# Fitting a helical minibinder to an acidic surface of a colicin D immunity protein

An acidic surface poses an awkward chemical problem. Carboxylates are well solvated, and a binder that covers them must compensate for the water it displaces while also fitting the nonpolar side chains between them. The site here, on the colicin D immunity protein domain-containing protein from Synergistes jonesii, was of this kind: mostly helical, with aspartates and glutamates scattered among aromatic and aliphatic residues.

Target sequence: MEEVIETKAGIQFKEMCEKLVAGELSAKDFAHQYLDLWDGEYDQISEWEYNTYLDDLIMSVSLYEPDPNVYEAEKEDGLLNDDALLADVKKYLEVYREAKNKSDFISHAQNGLFQ

Starting minibinder, 74 residues: SEEEEAEEEERRAKALVAAIKEKLAQLPGRDRALENIINGHEKHPVDFVKKAEAAEGKGDTKAQLLNELIALVQ

In silico complex, binder last:
Amino acid sequence: MEEVIETKAGIQFKEMCEKLVAGELSAKDFAHQYLDLWDGEYDQISEWEYNTYLDDLIMSVSLYEPDPNVYEAEKEDGLLNDDALLADVKKYLEVYREAKNKSDFISHAQNGLFQ
Amino acid sequence: SEEEEAEEEERRAKALVAAIKEKLAQLPGRDRALENIINGHEKHPVDFVKKAEAAEGKGDTKAQLLNELIALVQ
């Protein structure tokens, strides 16, 4: 069982995802920053953060194409446009939040918080 | 030693990623999705190998792209 540990690097990834979803960061800037942070900090995140959603997100970011003409020409190869990347990020943030909430619920139940 | 085994695993994974990039560059035309995936794992080649091994036999789009990259060097 992987221990739920949120790391400094993992929080940076999460905050980038939240900024994208809030419209505070463009898809293009998000993808660039995600790849830069991944290159520098991948081995600093916990196994839980990696396995929960960040491993799936690097695949989505790698498929992102900001140029709509290239996207339309090559979208059958699995490329993502701005909207599709945003949808993936929203989905993976929900996966993360649900996994965190289950962990917190189990911890509270084990400590007798549901008396 | 475990340090020597890890260095060898890293060396083999780096060689595999480099071979994939070489084969991809030899193909007529460009495949942006395959380029983005292999370049996104350039600094983490062992992780790429593990993902590609886990993708074997799966049919989803991300797994198919990983399988295509491995097929270049078979």

All structures and binding outcomes here were predicted by computer, not measured. A script chose the edits, and each variant was built on and compared with the best design so far, called the working design. Target residues are labelled as such; all others belong to the binder.

In the starting model, binder helix 2 lay against target Ser62, Leu63 and the region around target Glu74. In the following loop, His44 hydrogen-bonded to the backbone of target Trp38. Helix 3 faced target Tyr50 and Asp55, and helix 4 covered target Met59 and Leu63.

## Leu34Ala

Leu34Ala, in helix 2, left predicted binding essentially unchanged. Neither side chain made a persistent contact with the target. Lys62 gained packing against target Ser60 and a salt bridge to target Asp88, without evident benefit, and the starting sequence remained the working design.

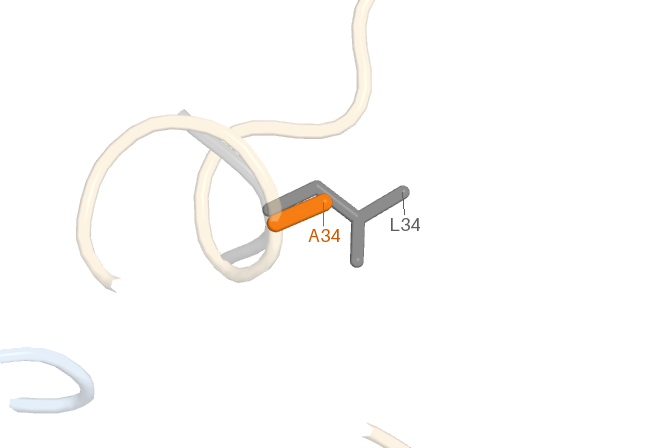
Leu34Ala, with the old side chain gray and the new one orange; target residues, blue in close-ups, are too distant to appear here. Throughout, dashed lines are the polar contacts of just the one model drawn; a bond that most other predictions lack is treated as absent in the text.

## Val17Lys

With Val17Lys, the binder was predicted to bind more weakly. Val17, in helix 1, had no lasting target contact, yet the variant could not be placed reliably on the target. A charge there may have disturbed the binder's own fold, though the contacts offered no explanation. Valine stayed.

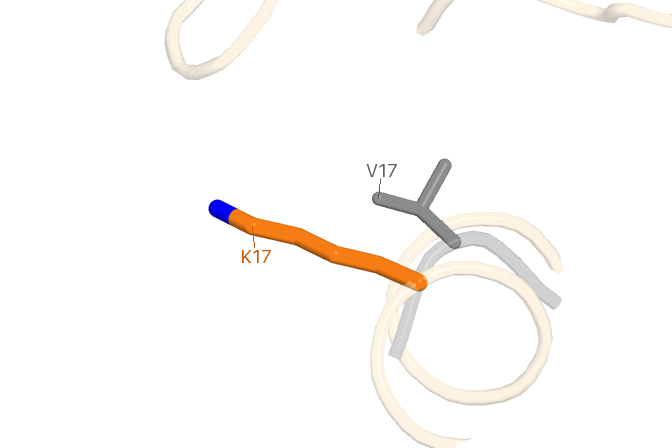
Val17Lys laid onto the earlier design's pose, with no target residue near enough to draw.

## Arg32Val/Asp47Met

Arg32Val/Asp47Met greatly improved predicted binding and became the working design. In helix 3, Asp47 had touched target Tyr42 and hydrogen-bonded to target Tyr50, but its charge lay close to that of target Asp55. Methionine instead settled against target Trp38, Ile45 and Tyr50, with a backbone hydrogen bond to that tyrosine. In helix 2, Val32 still touched target Glu74 but gave up the arginine's salt bridge to target Glu65 and its contact with target Val70.

Elsewhere, Gly40 gained a backbone hydrogen bond to target Trp38, His41 reached target Ile58, and Lys50 paired with target Glu47. Replacing a repelled carboxylate with a nonpolar chain plausibly helped, although this variant did not separate the edits.

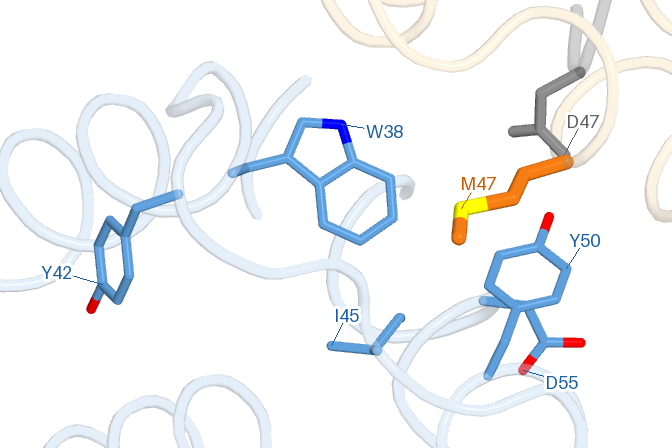
Asp47Met among target Trp38, Tyr42, Ile45, Tyr50 and Asp55.

## His41Ile/Phe48Leu

Under His41Ile/Phe48Leu, predicted binding was reduced, and neither edit was kept. Isoleucine at position 41, in helix 2, preserved the contact with target Ile58, while leucine in helix 3 lost the phenylalanine's glancing touch on target Tyr50. Lys43 and His44 gained contact with target Tyr42, but His44 lost its hydrogen bond to target Trp38, and Met47 lost its packing on target Ile45 and its bond to target Tyr50. The cost may therefore have been indirect.

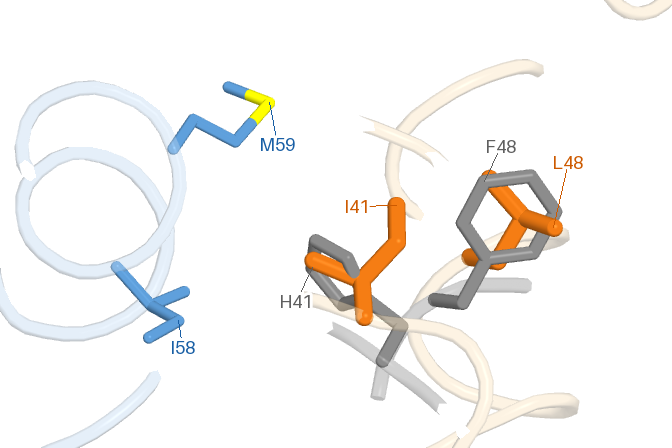
His41Ile/Phe48Leu with target Ile58 and Met59.

## Asp31Arg/Leu65Ala

The Asp31Arg/Leu65Ala variant was predicted to bind more weakly and was set aside. At loop position 31, arginine turned an unfavorable approach to target Asp77 into a salt bridge. In helix 4, however, alanine could not reach target Leu63 as leucine had. Met47 also slipped from target Ile45, and Lys50 parted from target Glu47. Any gain from the new ion pair was apparently outweighed.

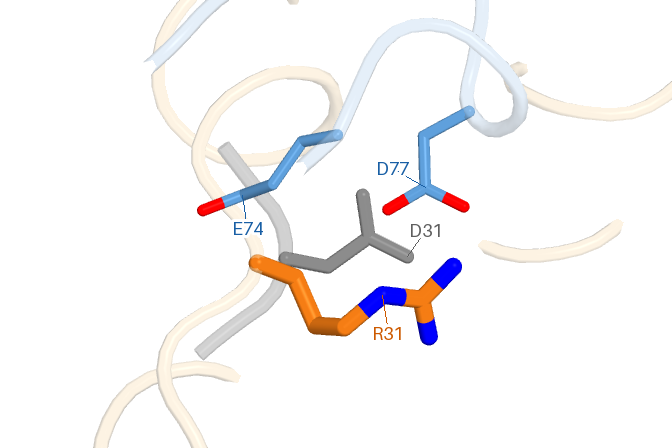
Asp31Arg beside target Glu74 and Asp77.

## Lys51Tyr/Leu66Phe

Lys51Tyr/Leu66Phe sharply reduced predicted binding, so the working design stood. Lys51, in helix 3, had formed salt bridges with target Asp55 and Asp56, and Leu66, in helix 4, had rested on target Met59. No dependable bound arrangement emerged for the variant. Lost charge pairing and crowding by the rings were both possible causes.

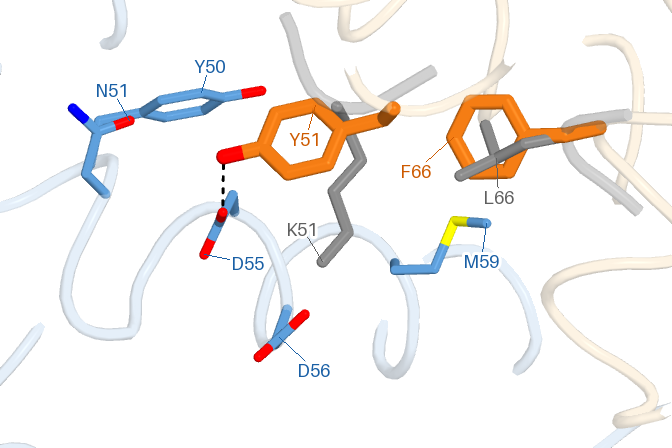
Lys51Tyr/Leu66Phe with target Tyr50, Asn51, Asp55, Asp56 and Met59.

## Ile37Pro/Leu65His

Ile37Pro/Leu65His was predicted to bind far more weakly and was dropped. Ile37 had covered target Met59 and Leu63, sharing the latter with Leu65. The variant's position on the target was uncertain, leaving no new contacts to interpret. Proline probably strained helix 2, and histidine would be a more polar partner for the target's leucine.

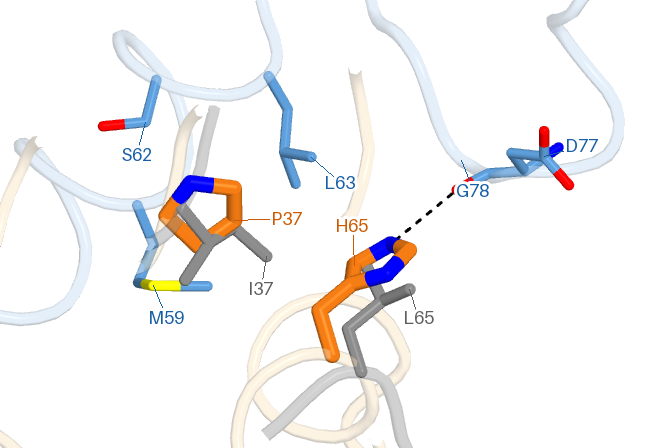
Ile37Pro/Leu65His near target Met59, Ser62, Leu63, Asp77 and Gly78.

## Met47Asp/Ile70Met

Met47Asp/Ile70Met reduced predicted binding and was not carried forward. The restored aspartate returned to target Tyr42 and Tyr50, again close to target Asp55, and abandoned target Trp38 and Ile45. The contacts that Gly40, His41 and Lys50 had acquired disappeared too. Position 70, in helix 4, engaged the target in neither form, which pointed to position 47 as the likelier cause.

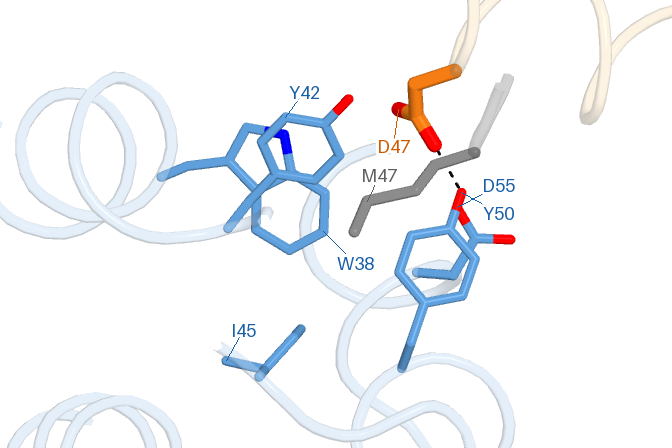
Met47Asp with target Trp38, Tyr42, Ile45, Tyr50 and Asp55.

## Lys51Phe/Glu68Gln

For Lys51Phe/Glu68Gln, predicted binding was greatly reduced, and the pair was discarded. The complex could not be modelled with confidence. Glu68, in helix 4, had no regular partner on the target, so suspicion fell mainly on phenylalanine, which could not replace the lysine's salt bridges to target Asp55 and Asp56.

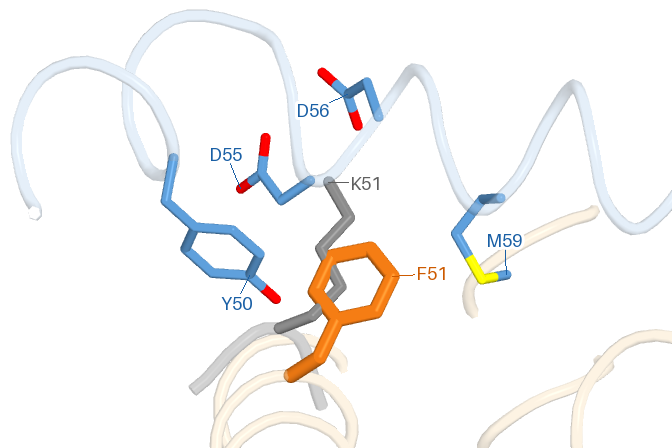
Lys51Phe with target Tyr50, Asp55, Asp56 and Met59.

## His44Val

The single loop edit His44Val was predicted to make binding much weaker. Valine still lay against target Trp38 and also touched target Tyr42, but its side chain could not hydrogen-bond to the target backbone. Met47 lost target Ile45 as well. Nonpolar contact seemed a poor substitute for a directional bond that may have positioned the loop, and histidine was retained.

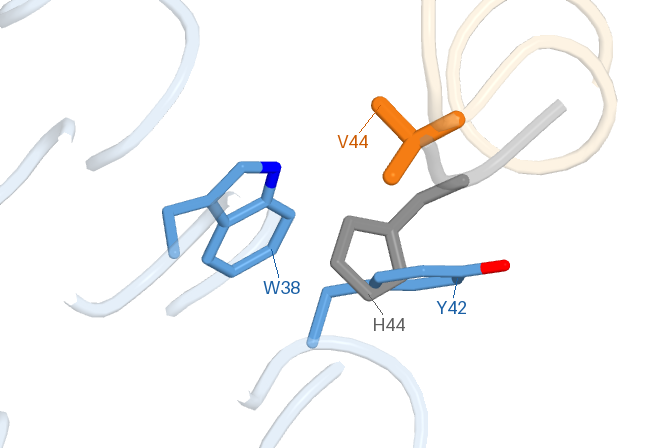
His44Val against target Trp38 and Tyr42.

## Val32Ser/Lys51Met

Val32Ser/Lys51Met was predicted to bind more weakly than the working design, which stayed in place. Serine exchanged packing on target Glu74 for a hydrogen bond to it. Methionine lay along target Asp55 and Met59 but lacked the lysine's salt bridges. This suggested that length without charge was insufficient at position 51, though the serine may have contributed.

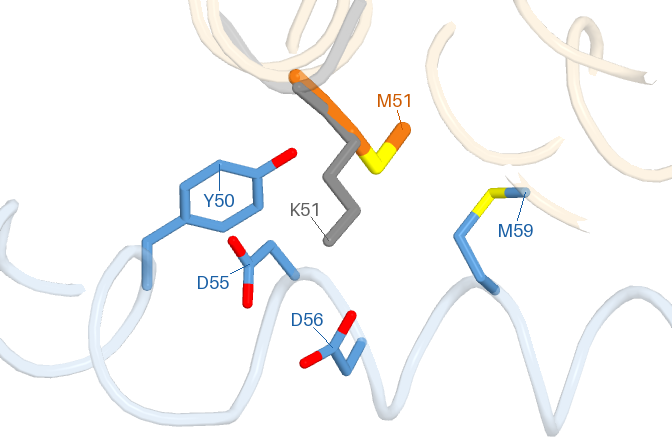
Lys51Met beside target Tyr50, Asp55, Asp56 and Met59.

## Ile37Val/Gly40Arg

With Ile37Val/Gly40Arg, both in helix 2, predicted binding was much reduced, and neither edit survived. Valine maintained contact with target Met59 and Leu63. Arginine reached target Leu35 and bonded to the backbone of target Ser62, but the glycine's hydrogen bond to target Trp38 was gone. So were the His44 hydrogen bond and the contacts with target Ile58 and Ile45, as though the long side chain had wedged its neighbors away.

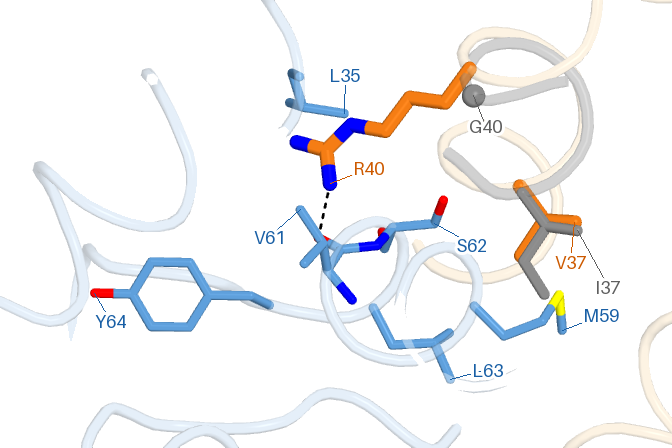
Ile37Val/Gly40Arg with target residues including Leu35, Met59, Ser62 and Leu63.

## Phe48Tyr

Phe48Tyr greatly reduced predicted binding, so phenylalanine stayed. The original ring had only grazed target Tyr50, and tyrosine made no sustained contact. His41 left target Ile58, while His44 met target Tyr42. These modest shifts did not explain so large an effect; the hydroxyl may have been poorly accommodated within the binder.

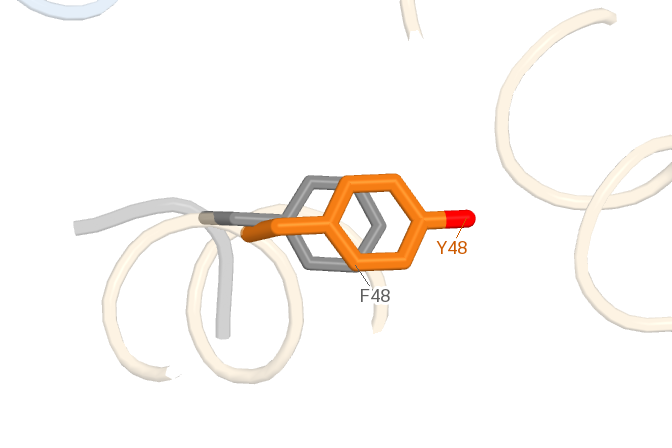
Phe48Tyr, with no target residue close enough to be shown.

## Lys51Arg

The Lys51Arg variant was predicted to bind far more tightly and became the working design. Arginine stayed against target Asp55 and kept the salt bridge to target Asp56, although the one to target Asp55 was lost. Val32 picked up target Leu79, and His41 released target Ile58. The broad guanidinium group may have fitted this acidic patch better, but the contacts alone did not account for the size of the gain.

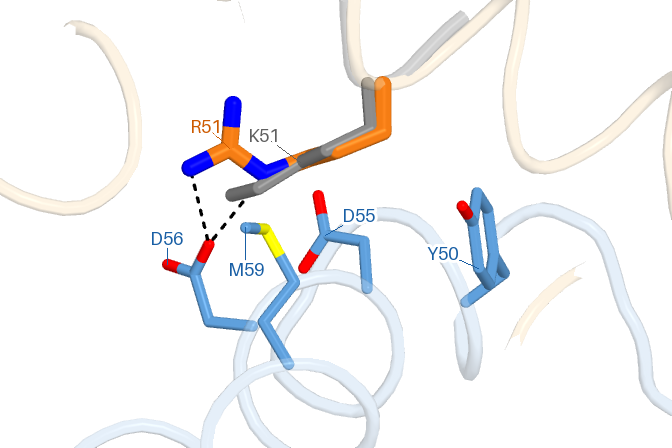
Lys51Arg with target Tyr50, Asp55, Asp56 and Met59.

## Gly40Ser/Met47Trp

Gly40Ser/Met47Trp improved predicted binding, and both edits entered the working design. Serine preserved the backbone hydrogen bond to target Trp38 and added a bond to target Ser62. Tryptophan held on to target Ile45 and Tyr50, including the backbone hydrogen bond, and touched target Glu47 in place of target Trp38. His41 regained target Ile58. The small hydroxyl, the broad indole or both could have supplied the benefit.

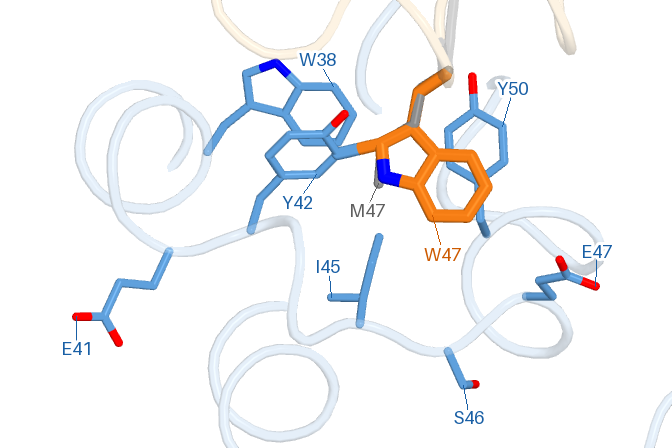
Met47Trp among target residues including Trp38, Tyr42, Ile45, Glu47 and Tyr50.

## His41Ile

Made alone, His41Ile strongly reduced predicted binding and was not adopted. This time isoleucine made no stable target contact, and Ser40 met target Ile58 instead. Lys43 gained a salt bridge to target Asp39, but His44 and Trp47 lost their hydrogen bonds to target Trp38 and Tyr50, respectively. The equivalent bonds had vanished with His41Ile/Phe48Leu, suggesting that histidine helped keep this stretch aligned.

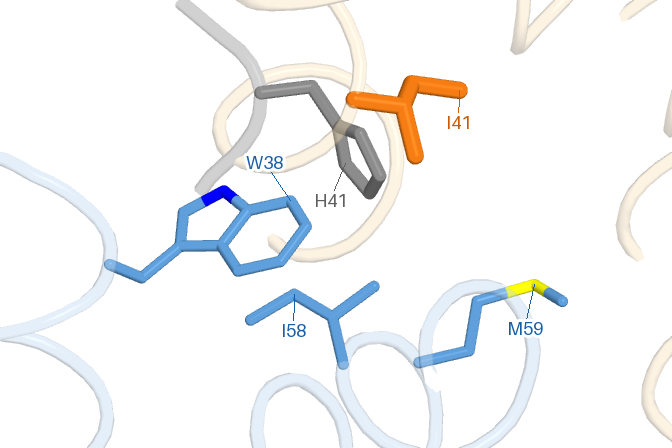
His41Ile with target Trp38, Ile58 and Met59.

## Phe48Ile/Lys62Ile

Phe48Ile/Lys62Ile was predicted to bind much more weakly, leaving the working design as it was. From helix 4, Lys62 had hydrogen-bonded to target Ser60, Tyr92 and the backbone of target Asp56, and paired with target Asp88. Ile62 retained only the packing on target Met59, while Ile48 merely brushed target Tyr50 and Met59. Asn36 and Ser40 lost their bonds to target Ser62, and His44 its bond to target Trp38. Dismantling the lysine's polar network was a likely cause, but position 48 had also proved sensitive.

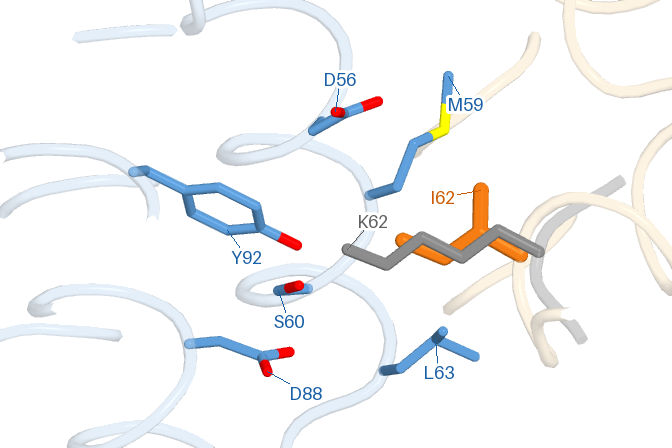
Lys62Ile with target Asp56, Met59, Ser60, Leu63, Asp88 and Tyr92.

## Arg32Val/Gly40Ser/Asp47Trp/Lys51Arg

The best design overall carried Arg32Val/Gly40Ser/Asp47Trp/Lys51Arg. It was predicted to bind far more tightly than the start, with a confidently modelled interface.

Final sequence: SEEEEAEEEERRAKALVAAIKEKLAQLPGRDVALENIINSHEKHPVWFVKRAEAAEGKGDTKAQLLNELIALVQ

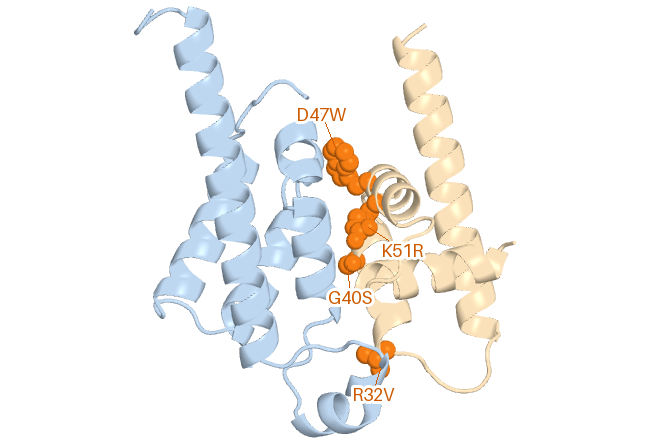
The final complex, with the target pale blue, the binder pale orange and side chains that differ from the start as orange spheres.

The predictions favored positive charge at position 51, arginine above lysine, facing target Asp55 and Asp56. At position 47 they favored designs with a large, mainly nonpolar side chain against target Ile45 and Tyr50. Around target Trp38, Ile58 and Ser62, they preferred histidines at 41 and 44 and a small residue at 40. The best design also kept Lys62 in its polar network and Ile37, Leu65 and Leu66 over target Met59 and Leu63, although these positions, like 32, 40 and 47, were only edited in pairs.

The predictions argued against an acid at 47, neutral side chains at 51 or 62, bulk at 40, proline in helix 2 and replacing Phe48, despite its marginal contact. Above all, they favored keeping the His44 hydrogen bond to the backbone of target Trp38: every variant that lost it was predicted to bind more weakly, whatever contacts it gained.